# Tuning a nanobody against a PqqD family protein

The starting design is a 125-residue nanobody (VHH) that lays its CDR3 along a strand of a PqqD family protein from the Bacteroidota/Chlorobiota group. All structures and binding effects here are computational predictions rather than lab measurements.

Target sequence: MMMRQFEVPGYAAVSDTGFVFLGNTGETFNMNELAKEIYEQFKLHKNTDDIFNYVLENYEVDRQTFERDFDDFINRLLSFGLVKEL

Starting nanobody: DVQLVESGGGLVQPGGSLRLSCAASGRPISDLVTGWFRQAPGKAREFVVAILRDGITHDAVSLEGRFTISRDNAKNTVYLQINSLRPEDTAVYYCASRDEDPSITRFGSESFAYWGQGTLVTVSS

Here is the predicted structure of the unmutated complex.
Amino acid sequence: MMMRQFEVPGYAAVSDTGFVFLGNTGETFNMNELAKEIYEQFKLHKNTDDIFNYVLENYEVDRQTFERDFDDFINRLLSFGLVKEL
Amino acid sequence: DVQLVESGGGLVQPGGSLRLSCAASGRPISDLVTGWFRQAPGKAREFVVAILRDGITHDAVSLEGRFTISRDNAKNTVYLQINSLRPEDTAVYYCASRDEDPSITRFGSESFAYWGQGTLVTVSS
């Protein structure tokens, strides 16, 4: 089964407080605590299945609701240029 | 349902300091992301600094920390302290606010819903 893989671009700078600056466009972003953790997992080269299961095991979330929210989050990361799909 | 009114702009000399105010009504600023943008003549509006609901602040890297945002929840007012003013800081400064996104907040002008009318800061030659 093919897994989706993403990488954080080299021009993305992340602060300790979760602000992200994209050096190529000058855009800046803030992420909440869960979003920051997921983004760090992408920086550690985890695939989407690994991240999905990590959140389900460590957070009290409804699986069906999180499946939609995670997919939406990934699409937003892609559209903002915060990740690239491999 | 949020109204923002800036004040405190004016003529200042290079190296000086200025404090801008943004009085809000309609909703508590403690529930909002509030920021400052500026637009120099003939240029696009650019992000300066913002304060999040939890009080964490974020400023544009290019401004080298000369711009500090703060807020007074009791007065429902946000402030911009501008230090070490330079002629290139001449611009109309706008206060803007938005709801905090549950996961990712983008600090582009198109993402802010509520805008003041602006206050002019002129830094002499």

Numbering is sequential along each chain, not by an antibody scheme. The binder's S103, T105 and F107 pair backbone to backbone with the target's N32, N30 and T28, respectively, and P102 also hydrogen-bonds to N32. Binder I104 sits among the target's hydrophobic F29, F73, L77, F80 and L82. Salt bridges flank it, from binder D101 to target R76 and from binder R106 to target E27. In CDR2, L52 rests against target N30 and H58 against target F19.

All replacements are in the binder. Each variant is compared with the parent sequence, meaning the best design up to that point.

## 1. L52Y/T105I

The binder with L52Y/T105I is predicted to underperform the parent sequence by a wide margin, and it cannot be placed reliably on the target. Both original residues meet target N30, L52 through packing and T105 through its backbone. A tyrosine ring may crowd that spot, but its effect cannot be separated from the isoleucine's.

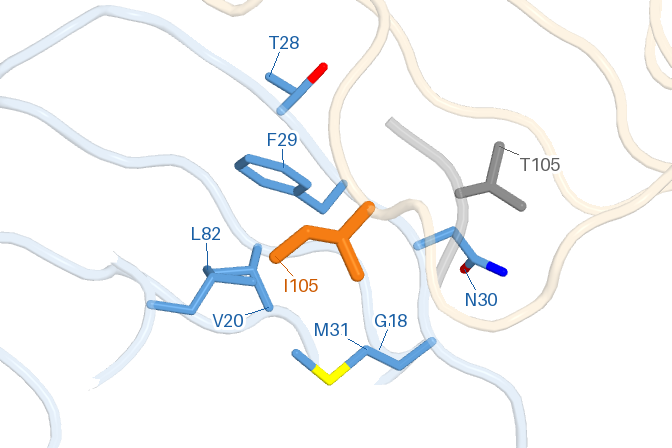
T105I, laid onto the earlier design's pose near target F29, N30 and M31, with the old side chain gray, the new one orange and target residues blue. The close-ups each come from a single predicted structure, whose polar contacts are dashed; some don't hold up in repeat predictions, and the text doesn't count them.

## 2. L52K/D101A

With L52K/D101A, predicted binding deteriorates sharply, and no dependable pose emerges. Alanine cannot make D101's salt bridge to target R76, while lysine puts a charge where leucine lay against target N30. Either could be costly.

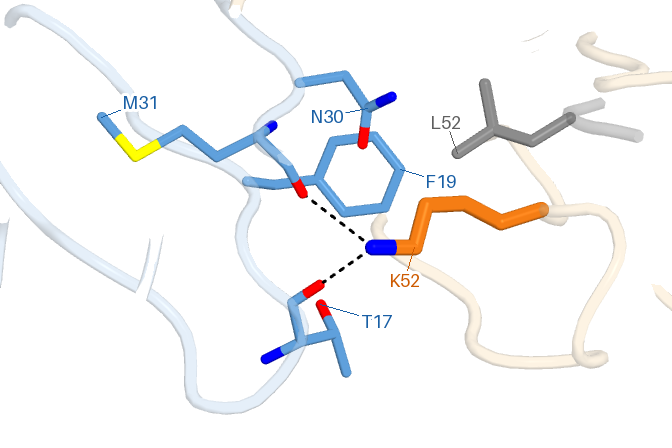
L52K with target T17, F19, N30 and M31.

## 3. D101N/T105S

D101N/T105S is predicted to weaken binding greatly, again leaving the pose uncertain. Asparagine keeps aspartate's shape but lacks the charge that attracts target R76. Serine could still pair with target N30 through its backbone, but it loses the beta branching that favors an extended strand. Both may contribute.

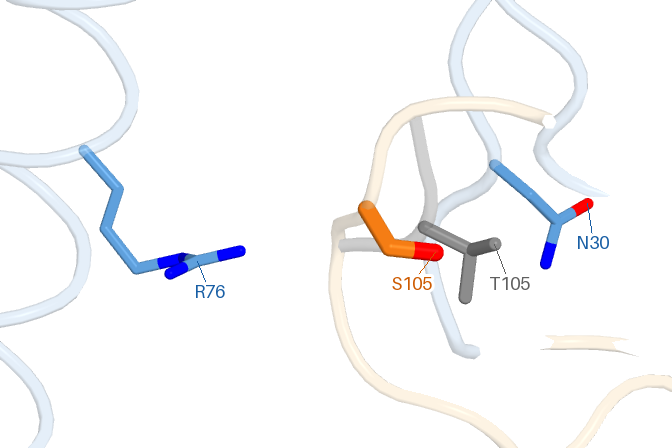
T105S with target N30 and R76.

## 4. S103G/I104L

The S103G/I104L variant's affinity is estimated to be close to that of the parent sequence, which stays in place. Glycine keeps the backbone bond to target N32 but gives up serine's contact with F73 and its hydrogen bond to R76. Binder P102 also loses its bond to N32. Leucine trades the target's F73 and L77 for M31 and packing against R76. The changes may offset each other, or each may matter little.

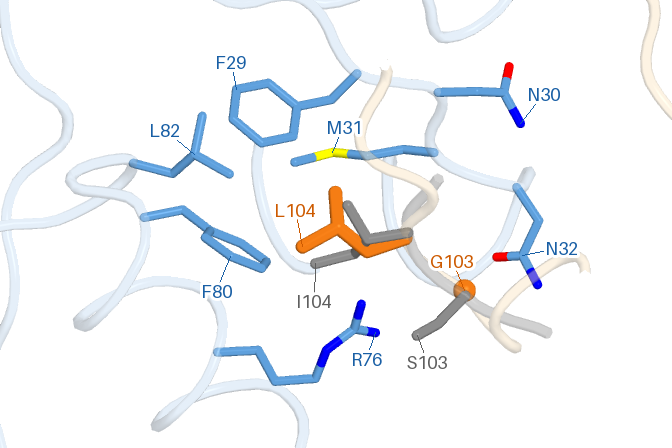
S103G and I104L with target F29, M31, N32, R76, F80 and L82.

## 5. S103V/T105I

The binder with S103V/T105I is predicted to outbind the parent sequence, and both replacements carry forward. Valine drops serine's hydrogen bond to target R76 but still meets F73, a suitable partner for a nonpolar side chain. The backbone bonds to target N32 and N30 survive, and these beta-branched residues may help hold the loop extended. Binder I104 now touches target M31 instead of F73, L77 and L82.

The credit belongs to the pair. Since T105I is tolerated here, L52Y becomes the likelier cause of the loss in variant 1.

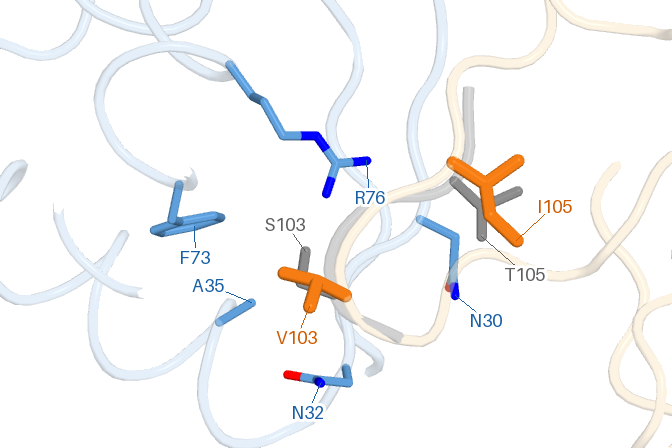
S103V and T105I with target N30, N32, A35, F73 and R76.

## 6. I56V/H58N

With I56V/H58N, predicted binding is essentially unchanged, so neither replacement is kept. In the current parent sequence, I56 and H58 both lie against target F19, and H58 also touches and hydrogen-bonds to T28. The smaller valine and asparagine still reach F19 but leave T28 alone, which suggests that this CDR2 link to T28 is dispensable.

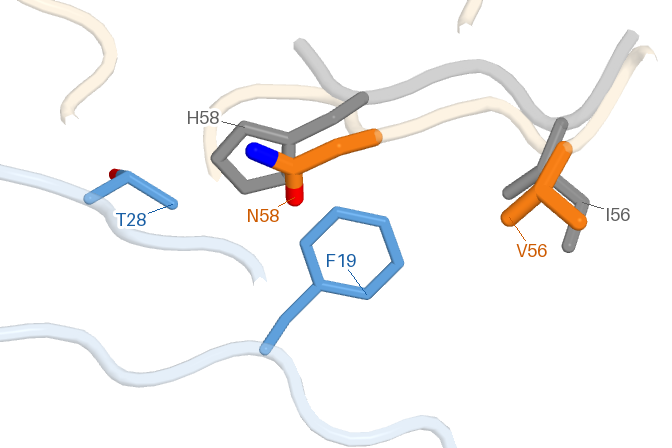
I56V and H58N with target F19 and T28.

## 7. R53T/I56V/G108S

R53T/I56V/G108S is predicted to strengthen binding, and this variant becomes the parent sequence. Position 53 in CDR2 has no consistent target contact before or after, valine keeps the contact with target F19, and S108 in CDR3 only grazes target E27. These contacts do not explain the gain. Replacing a glycine might steady the loop, but no variant tests that alone.

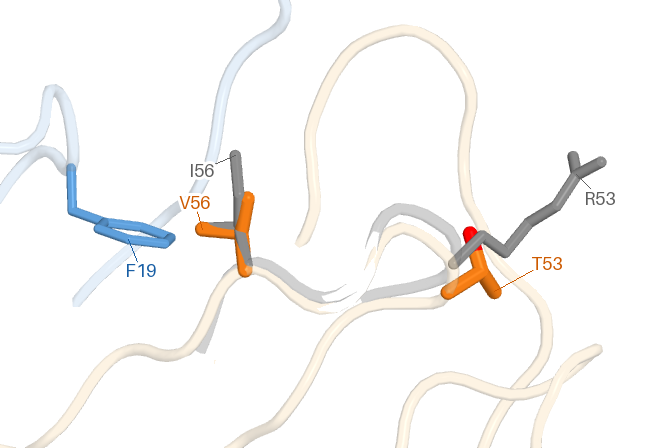
R53T and I56V with target F19.

## 8. E100P/I104L

The E100P/I104L variant's affinity is estimated to be lower than that of the parent sequence. Leucine keeps isoleucine's contacts with target F29, M31 and F80 and adds packing against R76 and L82, while position 100 stays clear of the target. The contacts therefore show no reason for the drop. Proline may strain the backbone next to binder D101, though that is only an inference.

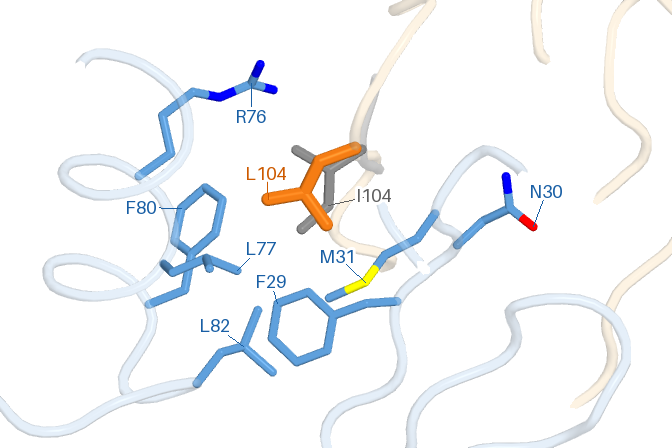
I104L with target F29, M31, R76, F80 and L82.

## 9. R106G/F107N/E110S

The binder with R106G/F107N/E110S is predicted to fall far below the parent sequence, with no trustworthy pose. Glycine removes the side chain that forms the salt bridge to target E27 and covers F29 and F80. Asparagine replaces a ring that lies against target F19, T28, F29 and N30. Binder E110 has no stable contact to lose, so the first two replacements are the likelier causes.

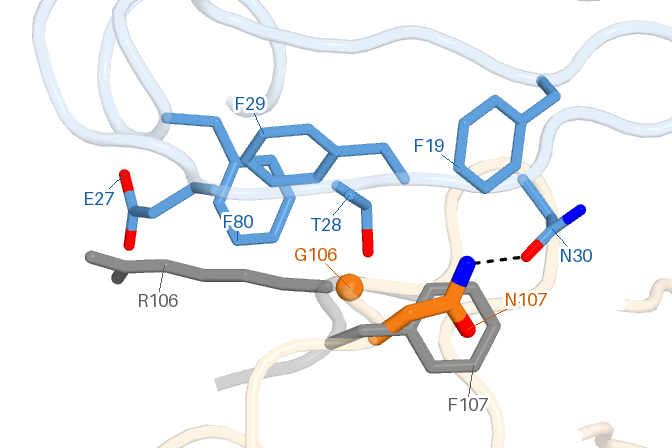
R106G and F107N with target F19, E27, T28, F29, N30 and F80.

## 10. L52M/I104Q

With L52M/I104Q, predicted binding deteriorates severely, and the model cannot settle on a placement. Glutamine brings a polar amide to a position surrounded by target F29, M31 and F80, where it would probably lack hydrogen-bond partners. Methionine beside target N30 looks milder, but it may share the blame.

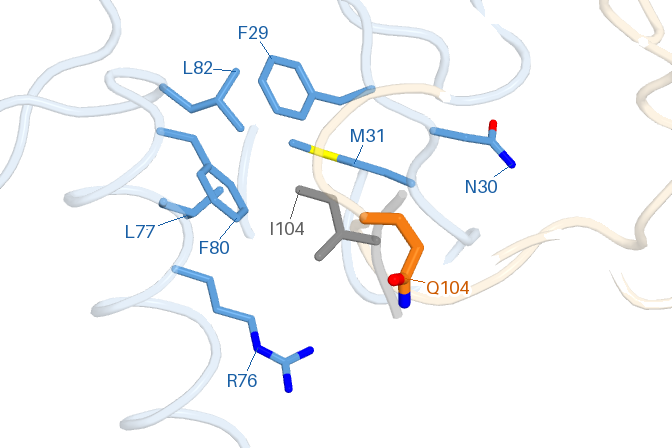
I104Q with target F29, M31, R76, L77, F80 and L82.

## 11. I104V/R106M

I104V/R106M is predicted to weaken binding greatly, although the complex can still be modelled. Valine touches the same target residues as isoleucine, with less bulk. Methionine lies along target E27, F29 and F80 but cannot form the salt bridge. Binder H58 also shifts from target T28 to N30. Similar contacts can evidently hide a large difference, probably from the missing charge, a less well filled pocket, or both.

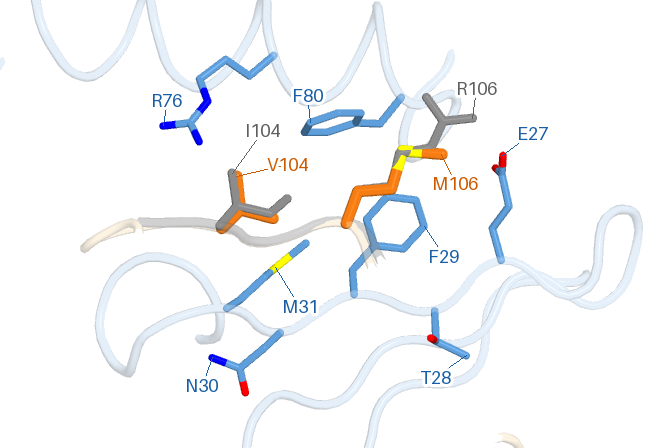
I104V and R106M with target E27, F29, M31, R76 and F80.

## 12. I104L/S111D

The I104L/S111D variant's affinity is estimated to be higher than that of the parent sequence, and both replacements are kept. Leucine again extends the packing to target R76 and L82 while preserving the backbone bond to R76. Position 111 makes no lasting target contact as serine or aspartate.

It is tempting to credit the leucine, but it makes the same contacts in variants 4 and 8, where predicted binding holds level and falls, respectively. The accompanying replacements appear to matter.

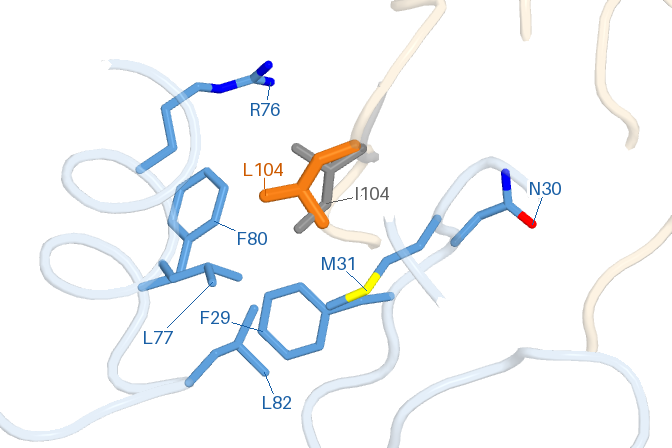
I104L with target F29, M31, R76, F80 and L82.

## 13. T57V/F107Y/S108Y

The binder with T57V/F107Y/S108Y is predicted to do far worse than the parent sequence, and its position on the target is unresolved. Binder T57 and S108 only brush target F19 and E27, respectively, whereas F107 fits against T28, F29 and N30. An added hydroxyl at 107 or a large ring at 108 could disrupt the strand pairing, though T57V cannot be cleared.

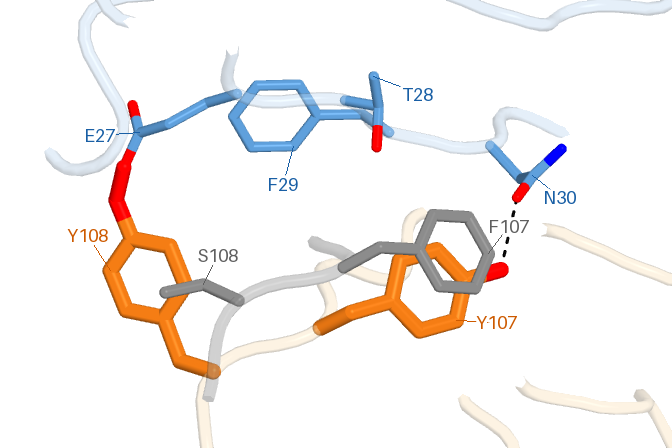
F107Y and S108Y with target E27, T28, F29 and N30.

## 14. I29L/V56R/S108A

With I29L/V56R/S108A, predicted binding stays about level, and the parent sequence is retained. Arginine exchanges valine's now faint contact with target F19 for a hydrogen bond to N30, while binder L52 loses its contact with N30. Binder position 29, in CDR1, stays off the interface. Alanine skims target E27 as serine does, so the hydroxyl at 108 seems unnecessary.

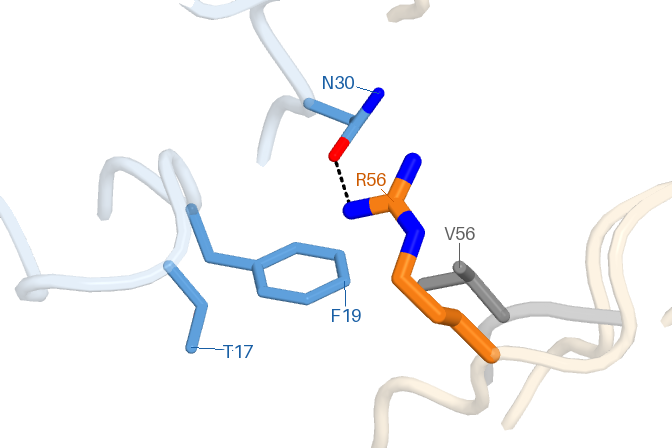
V56R with target T17, F19 and N30.

## 15. V56T/R106Y

V56T/R106Y is predicted to weaken binding drastically, and no credible pose is found. Threonine is about valine's size, at a position that hardly reaches target F19. Tyrosine might suit the target's aromatic F29 and F80, but it has no positive charge for E27. The loss of R106 is the likelier cause, consistent with variants 9 and 11.

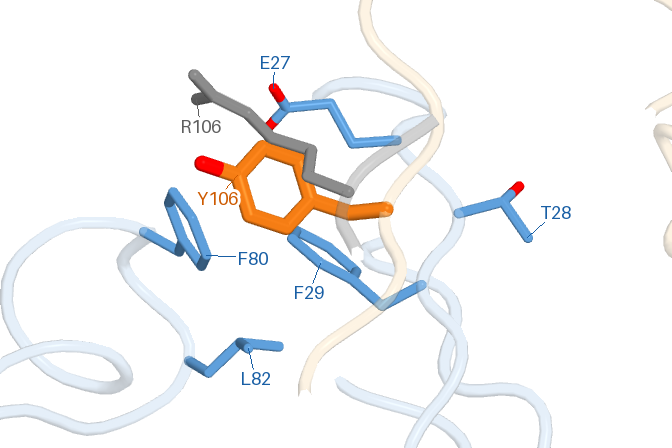
R106Y, laid onto the earlier design's pose, with target E27, F29 and F80.

## 16. V56R/D99E

The V56R/D99E variant's affinity is estimated to be about that of the parent sequence, so it is not adopted. Arginine replaces the light touch on target F19 with hydrogen bonds to N30 and the backbone of T17. Position 99 in CDR3 has no persistent contact either way. Such exposed bonds may gain little because water satisfies the same groups.

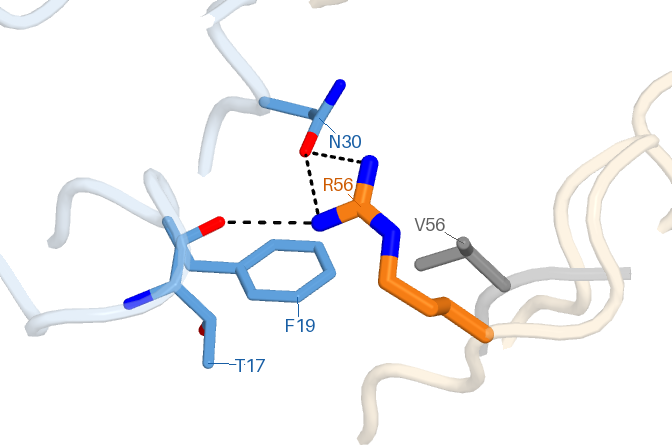
V56R with target T17, F19 and N30.

## The resulting design

The best design is variant 12, which carries R53T/I56V/S103V/I104L/T105I/G108S/S111D. It is predicted to bind far better than the starting nanobody, and its interface is modelled with confidence.

Final nanobody: DVQLVESGGGLVQPGGSLRLSCAASGRPISDLVTGWFRQAPGKAREFVVAILTDGVTHDAVSLEGRFTISRDNAKNTVYLQINSLRPEDTAVYYCASRDEDPVLIRFSSEDFAYWGQGTLVTVSS

CDR3 keeps its strand pairing and both salt bridges. Binder H58 lies against target F19 and N30 and hydrogen-bonds to N30, and framework V61 touches target F21. Binder E110 sits near the like-charged target E27, a possible liability.

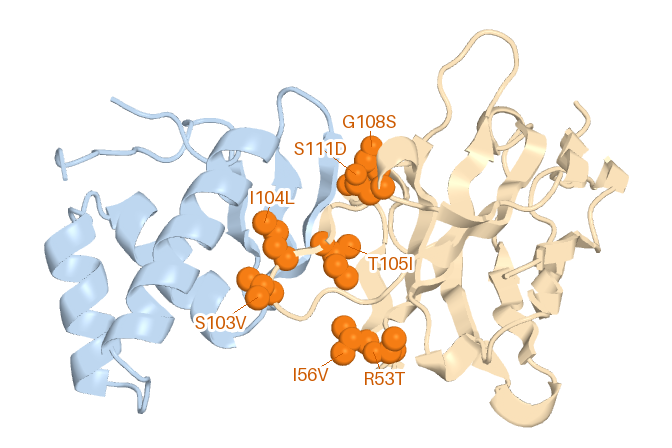
The final complex, with the target pale blue, the binder pale orange and side chains that differ from the start shown as orange spheres.

## What this target wants

The predictions favor an extended CDR3 whose positions 103, 105 and 107 pair with the target's N32, N30 and T28. Beta-branched valine and isoleucine work well together at 103 and 105. Position 104 suits leucine or isoleucine, facing target F29, M31 and F80, while variants with smaller valine or polar glutamine fare badly.

They also favor an acid at binder 101 for target R76, arginine at 106 for target E27, phenylalanine at 107 and leucine at 52. Every variant that replaces one of these is predicted to bind far worse, although each carries other changes too. Binder positions 56 and 58 look more forgiving, and 108 accepts small residues.

On these predictions, avoid neutralizing either salt bridge or putting polar groups into the hydrophobic patch, and be wary of proline at 100 or tyrosine at 107 and 108. Extra hydrogen bonds from position 56 bring no evident predicted gain.